A helical surface that mixes hydrophobic side chains with arginines and lysines poses a double problem: a binder has to cover the nonpolar groups while leaving the charges in reach of water or a polar partner. Such a site, on carboxymuconolactone decarboxylase from the Terrabacteria group, was the target of a 66-residue minibinder.

Target sequence: MARISLEHRRTVFVRAMEWYSKRKYGDVLDPGKAALHHRGVLTTMLALEGSAARWSRLDPTLKALATMVTSTQVGCSWCMDFGFWEFHHRGVAPAKLRAVPGWRDSDVYTDLERAVMDYAESATATPPTVTDEQVERLRKDLSEAELVELTAQIALENYRSRTNAALGMTSQGFKQYCEVRPA

Starting binder: STPEEEFDVPLLGIPFRFVLAPEKPFHPGDERFLRIFGRAMDALARGDYRESERLFEEALDAVENA

Folding the sequences together gives this model.
Amino acid sequence: MARISLEHRRTVFVRAMEWYSKRKYGDVLDPGKAALHHRGVLTTMLALEGSAARWSRLDPTLKALATMVTSTQVGCSWCMDFGFWEFHHRGVAPAKLRAVPGWRDSDVYTDLERAVMDYAESATATPPTVTDEQVERLRKDLSEAELVELTAQIALENYRSRTNAALGMTSQGFKQYCEVRPA
Amino acid sequence: STPEEEFDVPLLGIPFRFVLAPEKPFHPGDERFLRIFGRAMDALARGDYRESERLFEEALDAVENA
Repeated sequence: MARISLEHRRTVFVRAMEWYSKRKYGDVLDPGKAALHHRGVLTTMLALEGSAARWSRLDPTLKALATMVTSTQVGCSWCMDFGFWEFHHRGVAPAKLRAVPGWRDSDVYTDLERAVMDYAESATATPPTVTDEQVERLRKDLSEAELVELTAQIALENYRSRTNAALGMTSQGFKQYCEVRPA
Repeated sequence: STPEEEFDVPLLGIPFRFVLAPEKPFHPGDERFLRIFGRAMDALARGDYRESERLFEEALDAVENA
């Protein structure tokens, strides 16, 4: 249950934000409702999300796996639910998305995907535990631009997941829209 | 169809790419709403709260009265 109110007076601002959310995502996002209490945070995150959405150097599957490992490690159930929906719609294999919580024991990932997921966990650890060896491994397959985008994506997901989890955001049922059946 | 409706809207100095939810058909009011909404958000970000409120109302008119 959310730790702050998600209720707002029905001003034109709130109504417009809800319409935007419904058209873009099919639902009014609870993190958006939380951010409506603070115009500066809302506008800053919207600008950041808009900019990040145009980052295009990193392979979408690698971006998805790094993002989902990060949200899982932080413990943001809202982020895990929404992330599954979002990355599934971007064409990432459902089997790879489903296996993320136990990824070390799964056989659905390539060597590079495993290295990315390991890096995301190390970069998310507090304090971070990224090693020179991890970066050297990634650089065999990723350019510096791709590594910068990967690292920035992980940091962005830390922001999302930590704010959402701290404010008590939980799953809104986005995953069920994918009509994914157990194998 | 497989290609989703997408377009860019200037918002907060960025060309936001909108891919509309696939469960709803594209409506001409959608694009008009989003373009006015982008201007409203720009006004909000610069602290022009009176202009932002007027623009949010205009954006809603594009979809509620269409």

All structures and outcomes described here came from computational prediction and evaluation of the interface, not from measurement. Each step made one replacement in the baseline, the best design up to that point.

The first step changed tyrosine 49 to phenylalanine in the binder's second helix, and predicted binding stayed about the same. Tyr49 had rested against the target's Arg39, whereas phenylalanine, the same ring without the hydroxyl, only grazed it. That contact apparently contributed little, and the starting design remained the baseline.

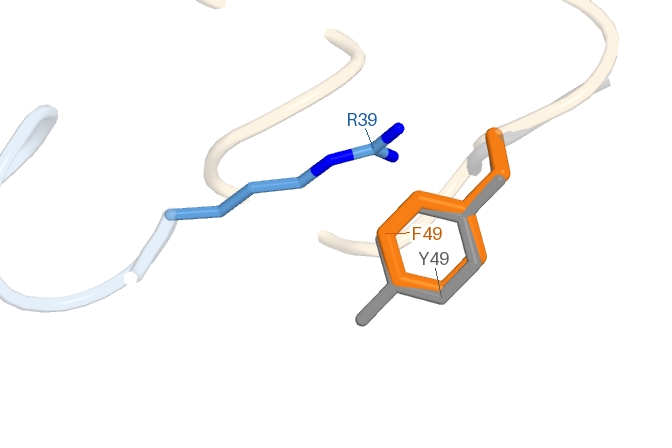
Tyrosine 49 to phenylalanine beside target Arg39, with the old side chain in gray, the new one in orange and the target's residue in blue. Dashes in these pictures mark polar contacts in a single prediction; the text goes by what most predictions agree on, which may be fewer bonds.

Further along that helix, changing leucine 60 to glutamine was predicted to impair binding. Leucine had covered the target's Val12, Arg15 and Ala16, but glutamine kept only Arg15. The binder's Glu53 also left target Val12, although its Ala45 reached target Thr43. A polar amide was probably a poor cover for the small hydrophobic patch of valine and alanine, and Leu60 stayed.

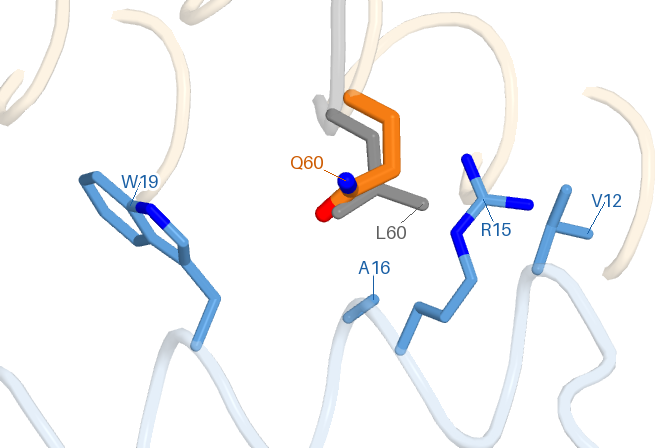
Leucine 60 to glutamine, with target Val12, Arg15, Ala16 and Trp19.

In the binder's second strand, phenylalanine 16 to tyrosine left the modelled interaction essentially unchanged. The ring still lay over the target's Gly50 and gave up Leu46, while the new side chain hydrogen-bonded to target Tyr20. Elsewhere, the binder's Met41 picked up target Leu46 and its Val19 made a backbone hydrogen bond to target Lys24, but Phe18 lost its contact with that lysine. Gains and losses seemed to cancel, and the replacement was not kept.

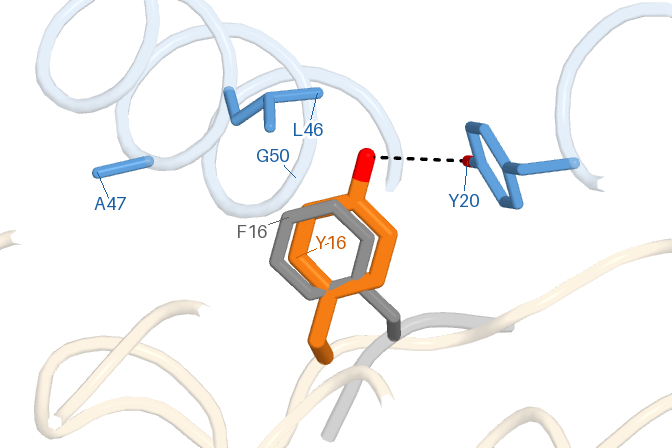
Phenylalanine 16 to tyrosine among target Tyr20, Leu46, Ala47 and Gly50.

Changing the same phenylalanine 16 to methionine also made little difference to predicted binding. The flexible thioether side chain held on to target Gly50 and lost Leu46. Glycine leaves an open patch on a helix, and all three large side chains tried here covered it, which suggested that aromaticity was optional. The baseline retained Phe16.

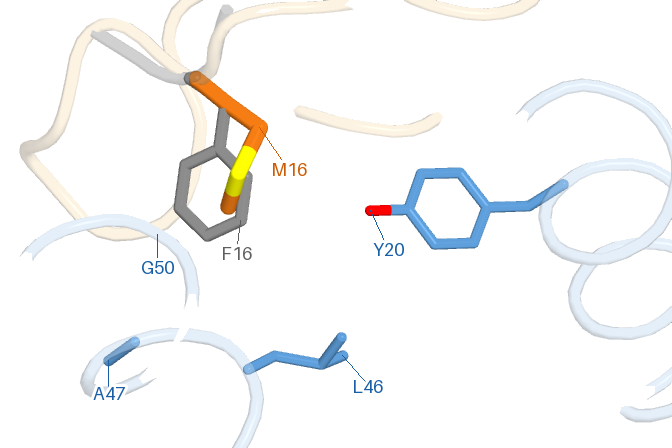
Phenylalanine 16 to methionine, with target Tyr20, Leu46, Ala47 and Gly50.

The next step changed leucine 34 to methionine in the binder's first helix, and the modelled interaction became much stronger. Both residues lay against the target's Tyr20, but their surroundings differed. The binder's Phe16 now reached that tyrosine too, its Ala21 formed a backbone-to-backbone hydrogen bond with target Lys24, and its Pro22 met target Trp85, while its Asp30 lost touch with target Trp19. Methionine is unbranched, and its polarizable sulfur often sits well against aromatic rings. It may have fitted the tyrosine in a way that let the strand and loop settle closer. This design became the baseline.

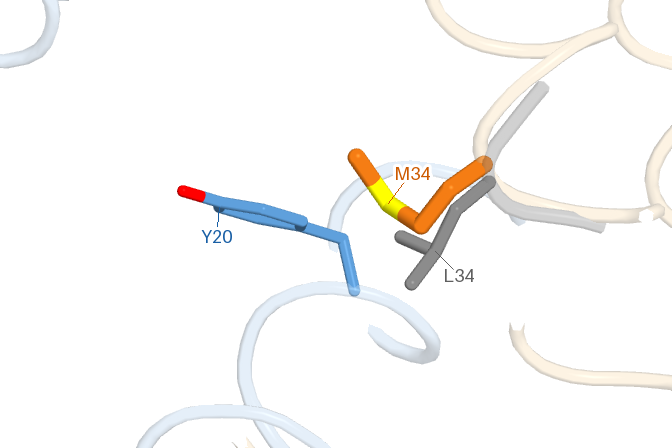
Leucine 34 to methionine next to target Tyr20.

With isoleucine 14 changed to leucine in the second strand, the binder was predicted to bind more weakly. Isoleucine had fitted against the target's Gly50 and Ser51, whereas leucine only brushed Ala47 and Ser51. Its neighbors loosened as well: Leu12 left target Leu46, and Pro15 lost its backbone hydrogen bond to target Arg54. Branching at the beta carbon favors strands and puts bulk near the backbone, which probably suited this flat stretch of the target. Ile14 was retained.

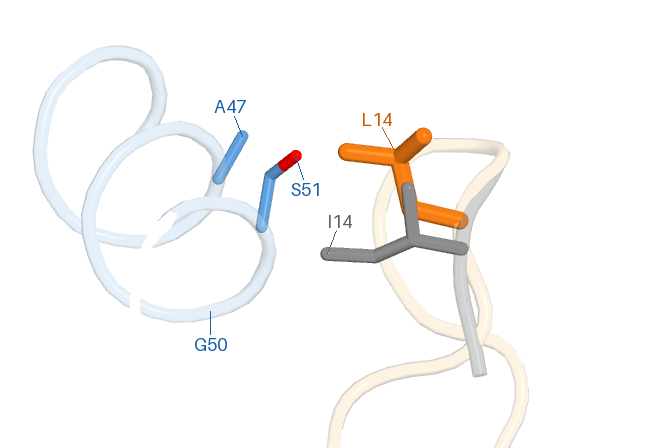
Isoleucine 14 to leucine opposite target Ala47, Gly50 and Ser51.

Back in the second helix, tyrosine 49 to glutamate had no appreciable effect on predicted binding. Glutamate kept contact with the target's Arg39 and added a salt bridge to it. An ion pair often does little more than repay the cost of drawing its charges out of water, which may have happened here. The baseline did not change.

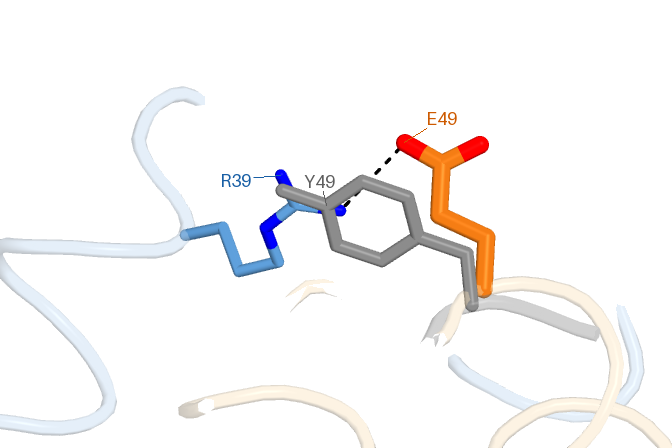
Tyrosine 49 to glutamate beside target Arg39.

Changing proline 25 to tryptophan, in the loop between the second strand and first helix, weakened the modelled interaction. The proline backbone had accepted a hydrogen bond from the target's Arg23. Tryptophan instead leaned on target Arg23 and Lys24, and the whole binder shifted. New contacts formed, but the salt bridge from binder Asp8 to target Arg54 disappeared, along with some packing by the binder's Leu12 and Ile14. The bulky indole, the loss of proline's rigidity, or both may have disturbed the fit. Pro25 stayed.

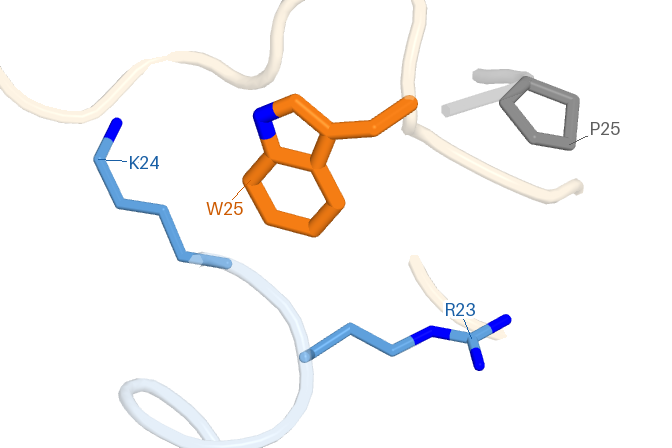
Proline 25 to tryptophan near target Arg23 and Lys24, with the old binder laid onto the new pose.

In the same loop, the replacement of lysine 24 with glutamine was predicted to improve binding. The binder's lysine had held a positive charge close to the target's Arg23. Glutamine hydrogen-bonded to that arginine and nestled against both it and target Gly26, while the binder's Ala21 and His27 gained contacts with target Trp85 and Trp19, respectively. A neutral amide had plausibly turned a repulsion into an attraction. Gln24 joined Met34 in the baseline.

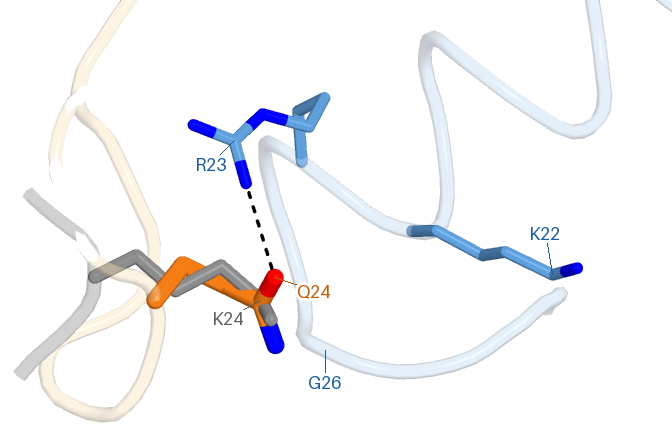
Lysine 24 to glutamine, with target Lys22, Arg23 and Gly26.

Predicted binding held steady when another loop residue was changed, phenylalanine 26 to threonine. Neither side chain made more than glancing contact with the target's Arg23, which probably explained why a large ring and a small alcohol served equally. The binder's Ala21 and Gln24 lost their respective contacts with target Trp85 and Gly26 at no evident cost. Threonine was not carried forward.

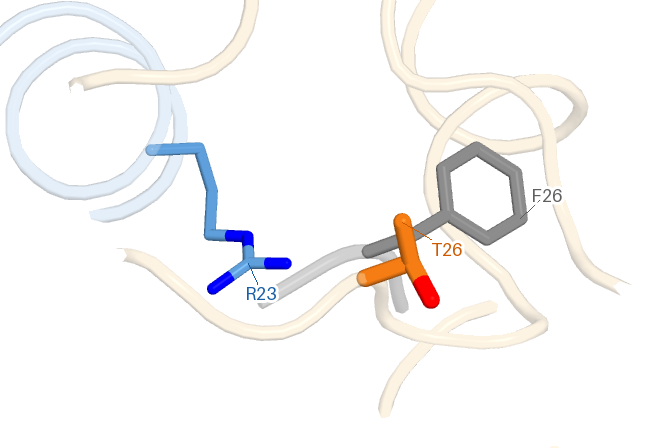
Phenylalanine 26 to threonine near target Arg23.

Changing phenylalanine 18 to tyrosine in the second strand made the modelled interaction weaker. Phenylalanine had sat among the target's Tyr20, Arg23 and Lys24, and tyrosine no longer reached the arginine. The binder's Ile14 also came away from target Gly50, and its Gln24 from target Gly26. The added hydroxyl found no hydrogen-bond partner on the target and may have nudged the ring out of a snug position. The baseline kept Phe18.

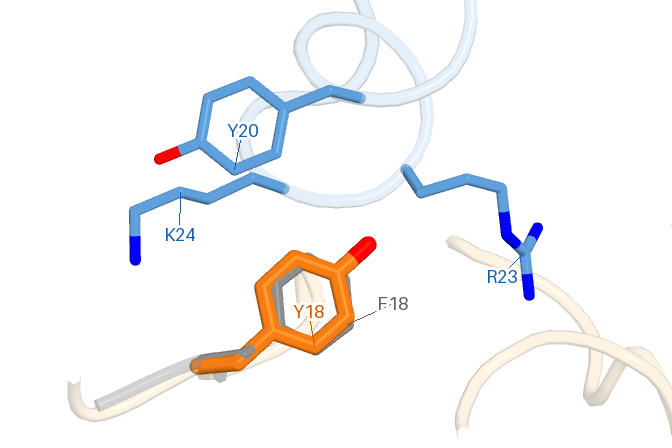
Phenylalanine 18 to tyrosine among target Tyr20, Arg23 and Lys24.

At the adjacent strand position, arginine 17 to valine was predicted to impair binding severely. The binder's arginine had lain near the like charge of target Arg54, but its backbone had hydrogen-bonded to target Lys24. Valine removed the charge and touched Arg54, yet the hydrogen bond vanished, as did the contact of binder Ile14 with target Gly50. Since valine offers the same backbone groups, the loss suggested a local change in how the strand lay, outweighing any relief of repulsion. Arg17 remained.

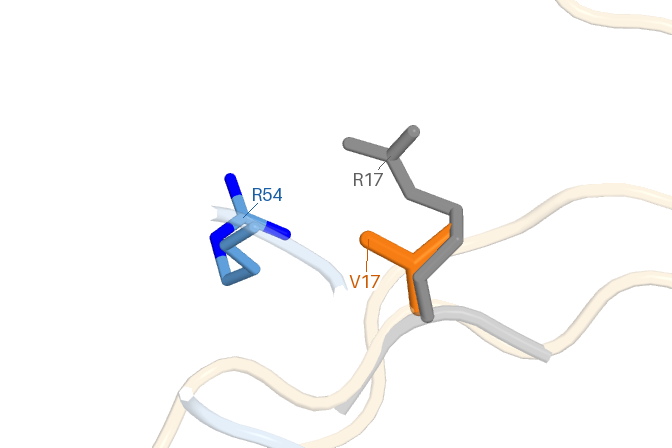
Arginine 17 to valine beside target Arg54.

After glutamate 5 was changed to arginine, in a loop near the amino terminus, the binder was predicted to bind more tightly. Neither residue made a persistent contact with the target, so the contacts did not explain the gain. Reversing the charge might have acted through the binder's own conformation, but that was conjecture. Arg5 entered the baseline alongside Gln24 and Met34.

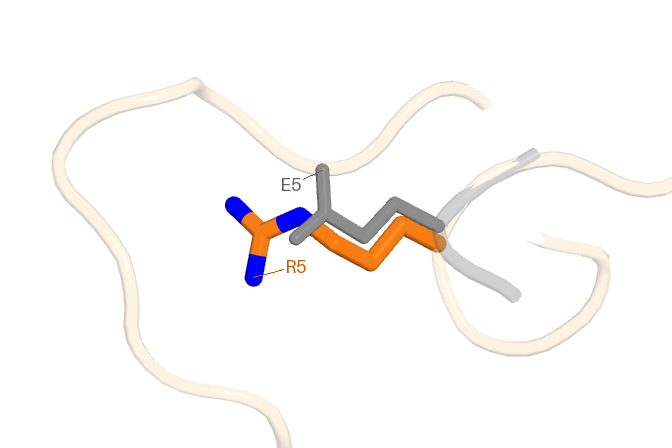
Glutamate 5 to arginine, with no target residue close enough to be drawn.

The modelled interaction was about as strong as before with glutamate 57 changed to threonine in the second helix. Glutamate had lain against the target's Val12, which the shorter threonine scarcely reached. The binder's Phe56 and Leu60 also covered that valine, perhaps making this contact dispensable. The baseline stood.

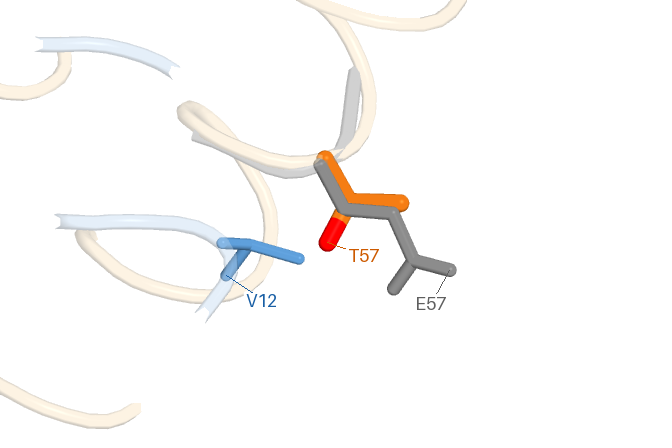
Glutamate 57 to threonine next to target Val12.

Near the end of that helix, glutamate 64 to isoleucine likewise left predicted binding little altered. A salt bridge with the target's Arg15 gave way to a marginal contact, while the binder's Glu23 came against target Trp85. Either the ion pair was worth little or the new contact offset its loss. Glu64 was kept.

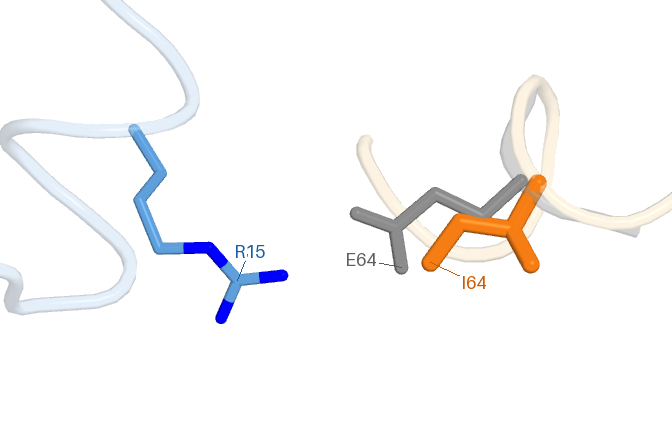
Glutamate 64 to isoleucine beside target Arg15.

Changing leucine 20 to tyrosine, in the loop just after the second strand, gave a design predicted to bind far more weakly. Leucine had pressed against the target's Arg23, whereas tyrosine only skimmed Arg23 and Lys24. A backbone hydrogen bond gained between binder Ala21 and target Lys24 did not compensate. Arginine offers a hydrocarbon stem as well as a charge, and the compact leucine probably fitted against it better than a long, rigid ring could. Leu20 stayed.

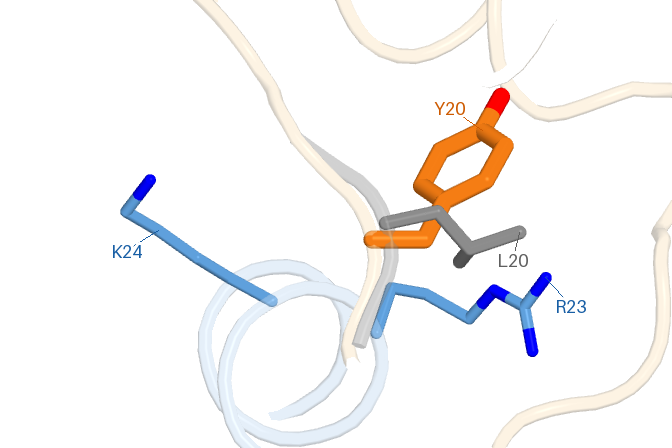
Leucine 20 to tyrosine, with target Arg23 and Lys24.

Trimming tyrosine 49 to alanine in the second helix produced no real change in the modelled interaction. In this baseline the tyrosine had both touched and hydrogen-bonded to the target's Arg39, while alanine made no lasting contact. Together with the phenylalanine and glutamate results, this implied that the position added little, whatever it offered the arginine. Tyr49 was left in place.

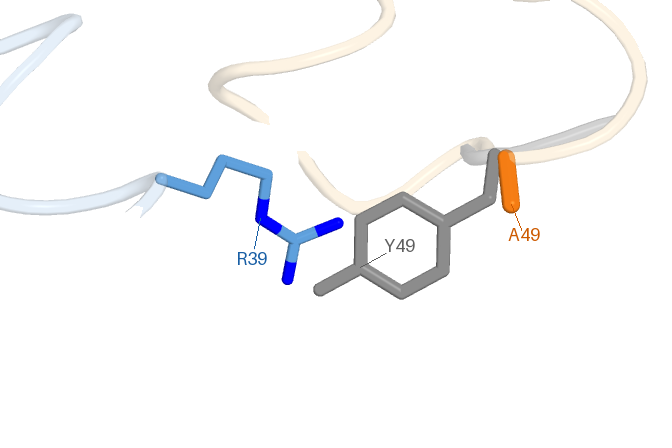
Tyrosine 49 to alanine near target Arg39.

The best design overall thus carried three replacements: leucine 34 to methionine, lysine 24 to glutamine and glutamate 5 to arginine. It was predicted to bind much more tightly than the starting binder, and its interface was modelled with confidence.

Final binder: STPEREFDVPLLGIPFRFVLAPEQPFHPGDERFMRIFGRAMDALARGDYRESERLFEEALDAVENA

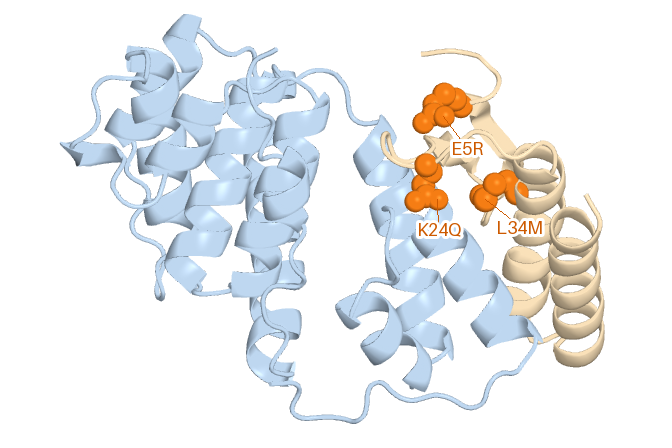
The whole final complex, with the target in pale blue, the binder in pale orange and the side chains that differ from the start as orange spheres.

The predictions favored a binder that covered the target's nonpolar surface with well-fitted hydrophobic side chains. In the binder's helices, that meant methionine at position 34 against target Tyr20, and leucine rather than a polar amide at 60 against target Val12 and Ala16. The binder's Phe33, Phe37 and Phe56 lined the same face, though they were never varied. In the second strand, the predictions preferred beta-branched isoleucine at 14, arginine over valine at 17 and a ring without a hydroxyl at 18, while position 16 accepted several large side chains.

Around the target's Arg23, they favored a binder loop with leucine at 20 for packing, neutral glutamine at 24 for hydrogen bonding and proline at 25 with its backbone engaged. Arginine was preferred at binder position 5 for no visible reason, and positions 26, 49, 57 and 64 were indifferent to the replacements tried. The choices to avoid, by these predictions, were bulky aromatics at 20 or 25, a positive charge at 24, and strand replacements, however conservative they looked, that loosened the binder's hold on target Gly50 and cost it backbone hydrogen bonds or neighboring packing.